Minibinder variants against an Oceanicaulis two-component hybrid sensor and regulator

The target is a two-component hybrid sensor and regulator from Oceanicaulis, or possibly one domain of it. The binding site is a largely hydrophobic patch of helix surface, bordered by loops that carry polar and charged side chains.

Target sequence: MTSLIIEDSLIDASLITSALEARGYGDLKVFERAEDALDYIRSDAAKPDFCLVDSRLPGMSGSDFIKLVKKCGKMDGVPCISLSTSNLKDEIRIALEAGADGYFVKPSDLEEYERVIARIIEAHLSA

Starting design, a 68-residue minibinder: GLRARRLAAREKELGMEFVYIFNNVPSSSPAARRRLKELLSEVARVQQQRRAAEEEDARRRAAGLPPN

Nothing here is measured in a lab; all structures and outcomes are computed. Target residues are always labelled as such, and all others belong to the binder.

The starting design meets the site with two helices. On helix 1, F18 lies against target I11, L15 and L110, V19 against target L10, and F22 against target L15 and S18. On helix 2, L36 and L40 rest on target L110, L40 also touches target D109, and V43 meets target I11. R33 and K37 form salt bridges with target E111, while R51 pairs with target D8 but sits near the like charge of target R56. Each candidate is made from the working design, the best so far, and compared with it.

Compared with the starting design, the binder carrying V19W shows a loss of predicted affinity. Valine sits against target L10, whereas with tryptophan the binder cannot be placed reliably. The large ring may not fit here.

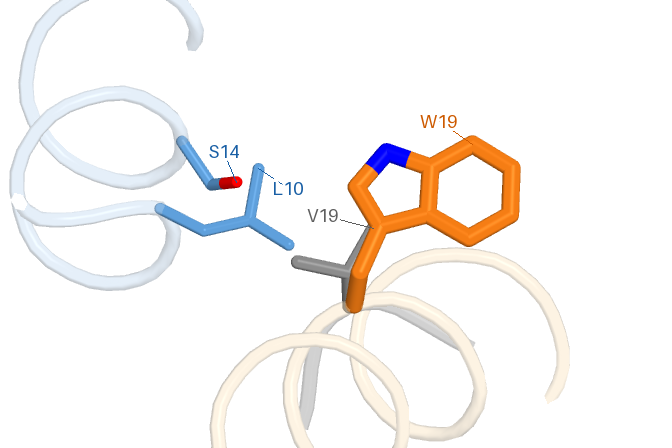
V19W near target L10 and S14, with the old side chain in gray, the new one in orange and target residues in blue. The close-ups each come from a single predicted structure, whose polar contacts are dashed; only those that persist from model to model count as bonds in the text.

V19S is predicted to destabilize the complex. Again the binder has no dependable modelled position. Since a small polar residue and a bulky aromatic one both do worse, target L10 probably suits a compact hydrophobic partner at this position, and V19 stays.

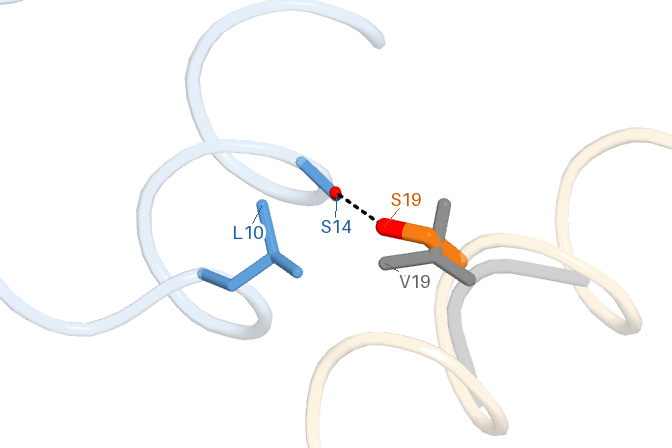
V19S with target L10 and S14.

When G15F and L40S go into the binder together, predicted affinity falls. G15, on helix 1, only grazes target L10 and I11, and L40 contacts target D109 and L110; the candidate's own arrangement is uncertain. Phenylalanine could crowd the interface, or serine could give up hydrophobic contact, but the two effects cannot be separated.

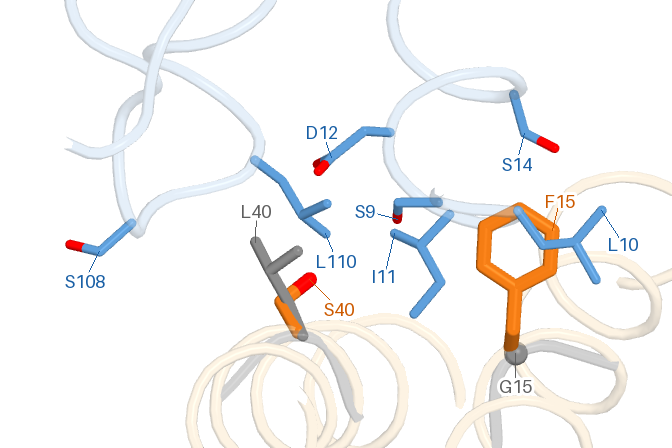
G15F and L40S, laid onto the earlier design's pose, with target L10, I11, S108 and L110.

Compared with the working design, the binder carrying L40Y shows a large gain in predicted affinity. Where leucine reaches only target D109 and L110, tyrosine nestles among target I11, L15, S108, L110 and Y113 and hydrogen-bonds to the backbone of target P107. The ring appears to fill a hydrophobic pocket while its hydroxyl finds a polar partner, outweighing the loss of the salt bridge between R33 and target E111. L40Y joins the working design.

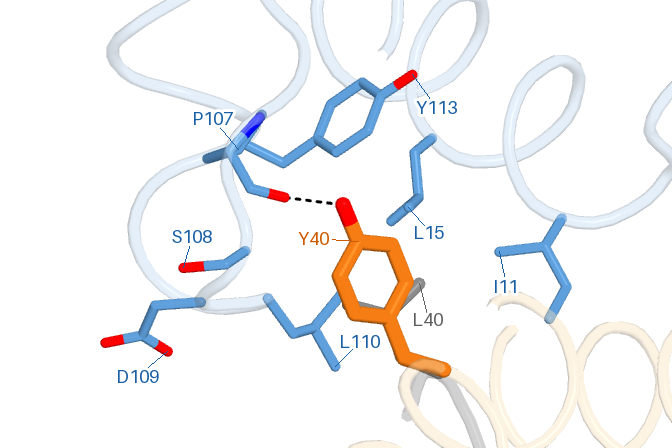
L40Y among target I11, L15, P107, L110 and Y113.

K37N with Y40W is predicted to destabilize the complex severely. N37 loses lysine's salt bridge to target E111 and merely brushes target L110. W40 keeps the hydrophobic neighbours of tyrosine, but its hydrogen bond goes to the backbone of target S108 instead of target P107. The lost charge pair, the altered fit in the pocket or both could be responsible.

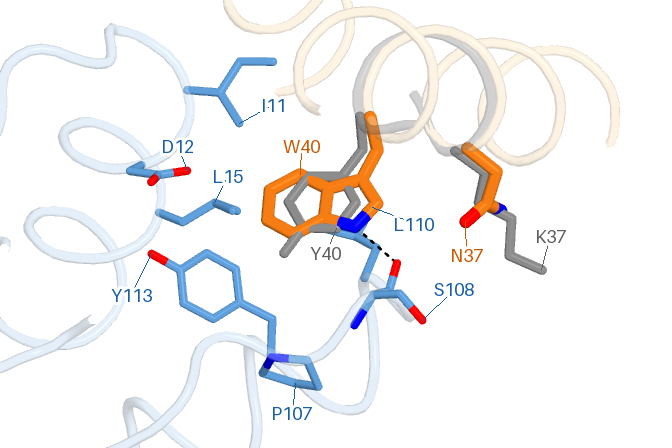
K37N and Y40W with target I11, L15, P107, S108, L110 and Y113.

When R51Y goes into helix 2, predicted affinity rises. Tyrosine lies against target R56 as arginine does, but without a positive charge, and E54 and E55 now form salt bridges to that same target residue. Replacing repulsion with attraction is the likely benefit. R51Y is carried forward.

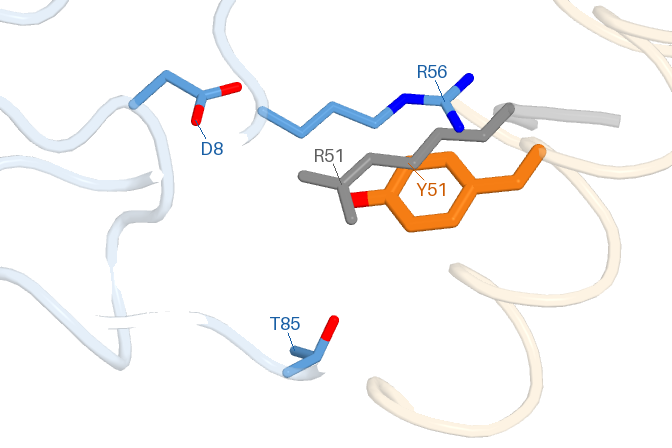
R51Y with target D8, R56 and T85.

Relative to the working design, the binder carrying F22Y and K37I shows essentially no change in predicted affinity. Y22 stays against target L15 and S18 and adds a hydrogen bond to the latter, but loses contact with target S14. I37 gives up the salt bridge to target E111. The mutations may offset each other or may each matter little, and neither is kept.

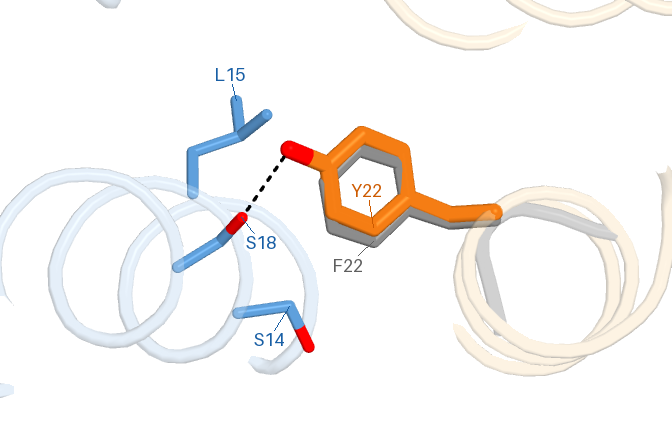
F22Y with target S14, L15 and S18.

F18M strongly destabilizes the modelled complex. Phenylalanine spans target I11, L15 and L110 in the middle of the hydrophobic patch, and with methionine no trustworthy binding arrangement emerges. A flexible chain, though hydrophobic, apparently cannot stand in for the broad, rigid ring.

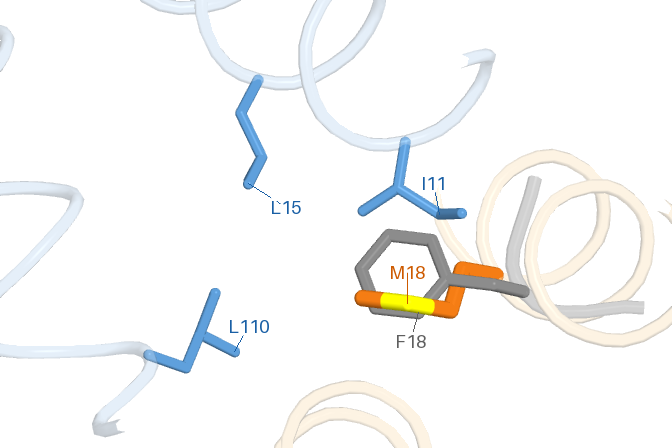
F18M with target I11, L15 and L110.

With G15A in the binder, predicted affinity holds. Alanine turns glycine's glancing approach to target L10 and I11 into direct contact with target I11. There seems to be room for a methyl group but little reward for it, so G15 remains.

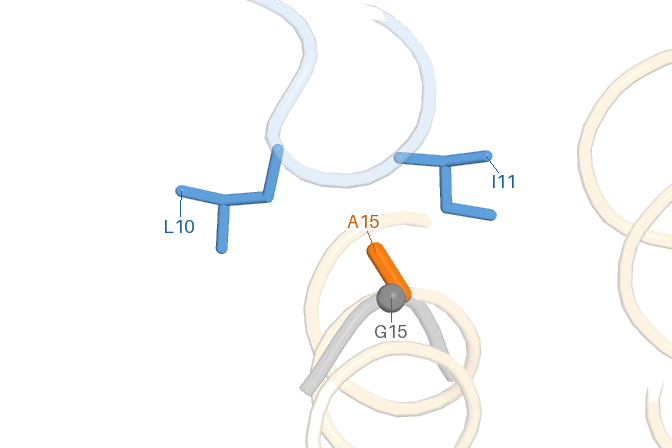
G15A with target L10 and I11.

Compared with the working design, the binder carrying K12R and E55D shows a gain in predicted affinity. Both mutations preserve charge. Position 12, on helix 1, skims target L10 before and after, and position 55, on helix 2, keeps its salt bridge to target R56. These contacts do not explain the gain, and neither mutation can be credited alone. Both enter the working design.

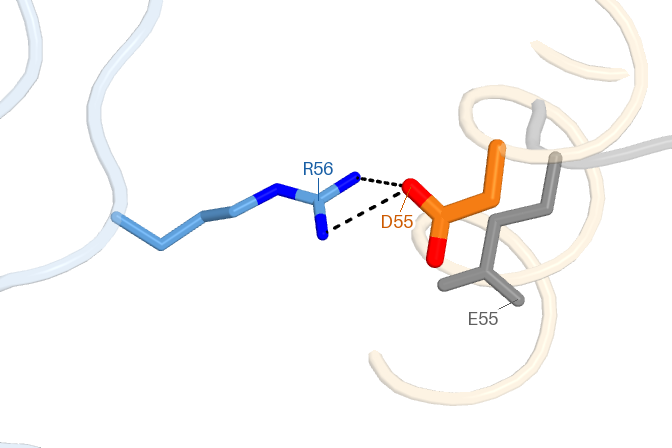
E55D beside target R56.

F18W with D55Y is predicted to destabilize the complex. W18 still contacts target I11, L15 and L110, but Y55 loses the salt bridge to target R56. Elsewhere, R12 settles against target L10, F22 and Y40 both come away from target L15, and the backbone hydrogen bond between Y51 and target R56 disappears. The larger ring at position 18 may displace its neighbours, although the missing charge at position 55 could also account for the result.

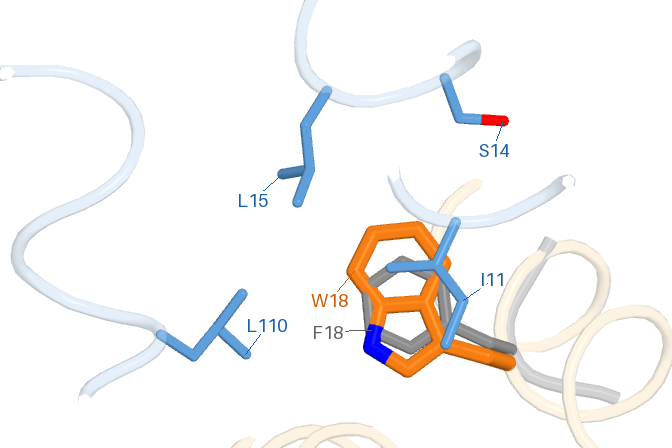
F18W with target I11, S14, L15 and L110.

When R12P goes into the binder, predicted affinity falls. Neither residue does more than brush target L10. Further away, R50 loses a salt bridge to target D8 and Q48 gains a hydrogen bond to target T85. Proline lacks the backbone hydrogen that a helix uses for bonding, so it may distort helix 1 and shift how the binder sits.

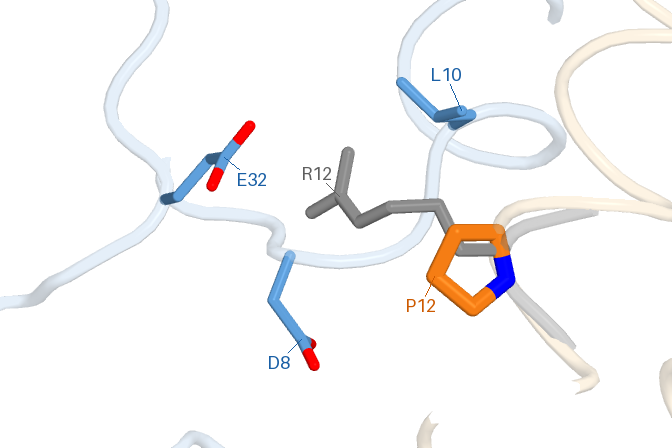
R12P with target D8, L10 and E32.

Against the working design, the binder carrying D55M shows a loss of predicted affinity. Methionine makes no lasting contact with the target, and target R56 loses its salt bridges to both D55 and E54, along with the backbone hydrogen bond involving Y51. An acidic residue at position 55 seems to hold this group of contacts together, which also fits the candidate containing D55Y.

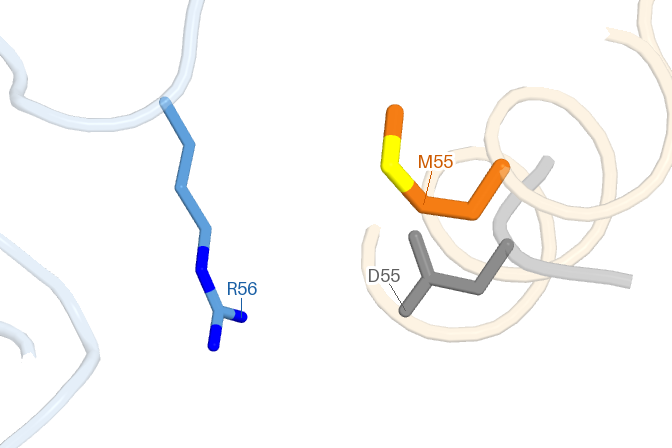
D55M beside target R56.

M16V leaves the predicted stability of the complex about unchanged. On helix 1, methionine rests on target L10, which the shorter valine scarcely reaches. R12 comes into closer contact with that leucine and may compensate. The working design keeps M16.

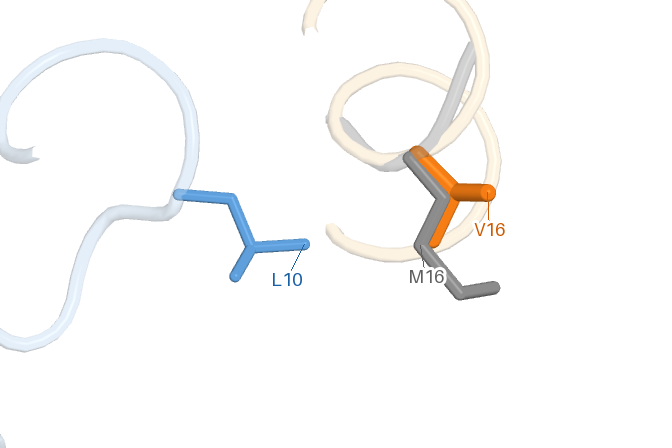
M16V beside target L10.

With Q49L in helix 2, predicted affinity holds. Neither glutamine nor leucine engages the target consistently, which probably explains why the change in polarity matters so little. The mutation is not kept.

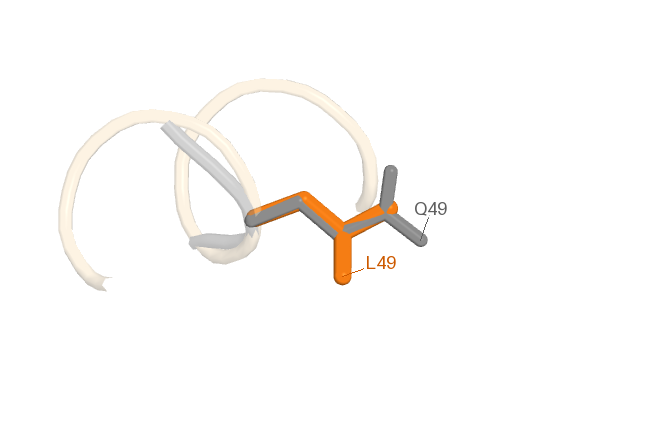
Q49L, with no target residue near enough to draw.

Compared with the working design, the binder carrying N23Q shows no appreciable change in predicted affinity. Neither amide has a stable partner on the target from this helix 1 position. R12 gains contact with target L10 without evident benefit, and N23 stays.

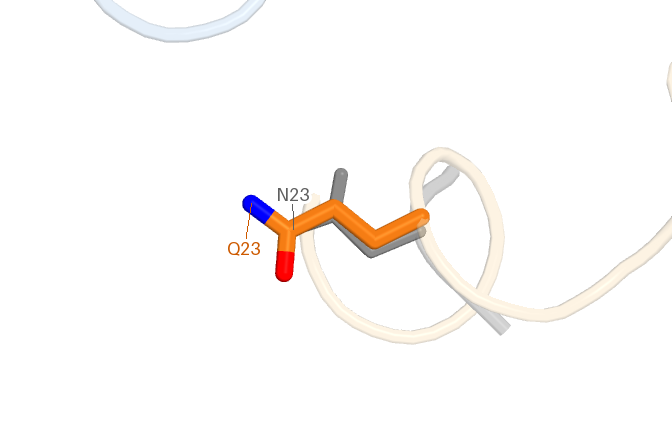
N23Q, with no target residue within drawing range.

The best design overall carries K12R, L40Y, R51Y and E55D. Its predicted binding is far better than that of the starting design, and its interface is modelled with confidence.

Final sequence: GLRARRLAARERELGMEFVYIFNNVPSSSPAARRRLKELYSEVARVQQQRYAAEDEDARRRAAGLPPN

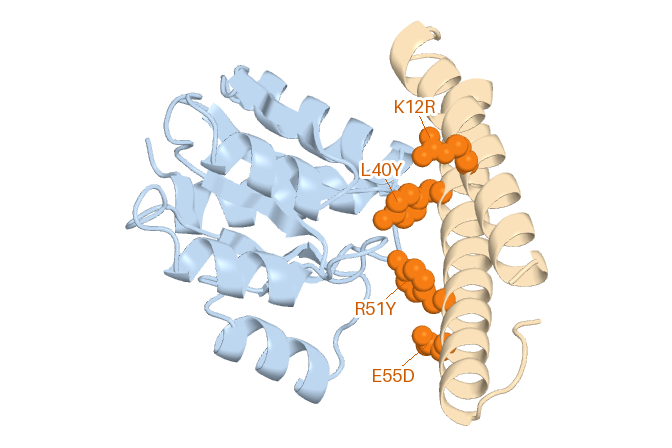
The whole final complex, with the target in pale blue, the binder in pale orange and side chains that differ from the start as orange spheres.

Against this target, the predictions favor an aromatic core over target I11, L15 and L110: phenylalanine at position 18, and at position 40 a tyrosine that also reaches target Y113 and hydrogen-bonds to the backbone of target P107. They favor a compact hydrophobic residue at position 19 against target L10, with M16, F22 and V43 completing the nonpolar surface. Around target R56, they favor an uncharged tyrosine at position 51 and an acidic residue at position 55, supported by E54. K37 and R50 add salt bridges to target E111 and D8, though neither is tested alone.

The predictions disfavor methionine at position 18, tryptophan or serine at position 19, proline at position 12, a positive charge at position 51 and loss of the negative charge at position 55. Tryptophan at position 18 or 40, serine at position 40 and phenylalanine at position 15 also warrant caution, although each appears only alongside another mutation.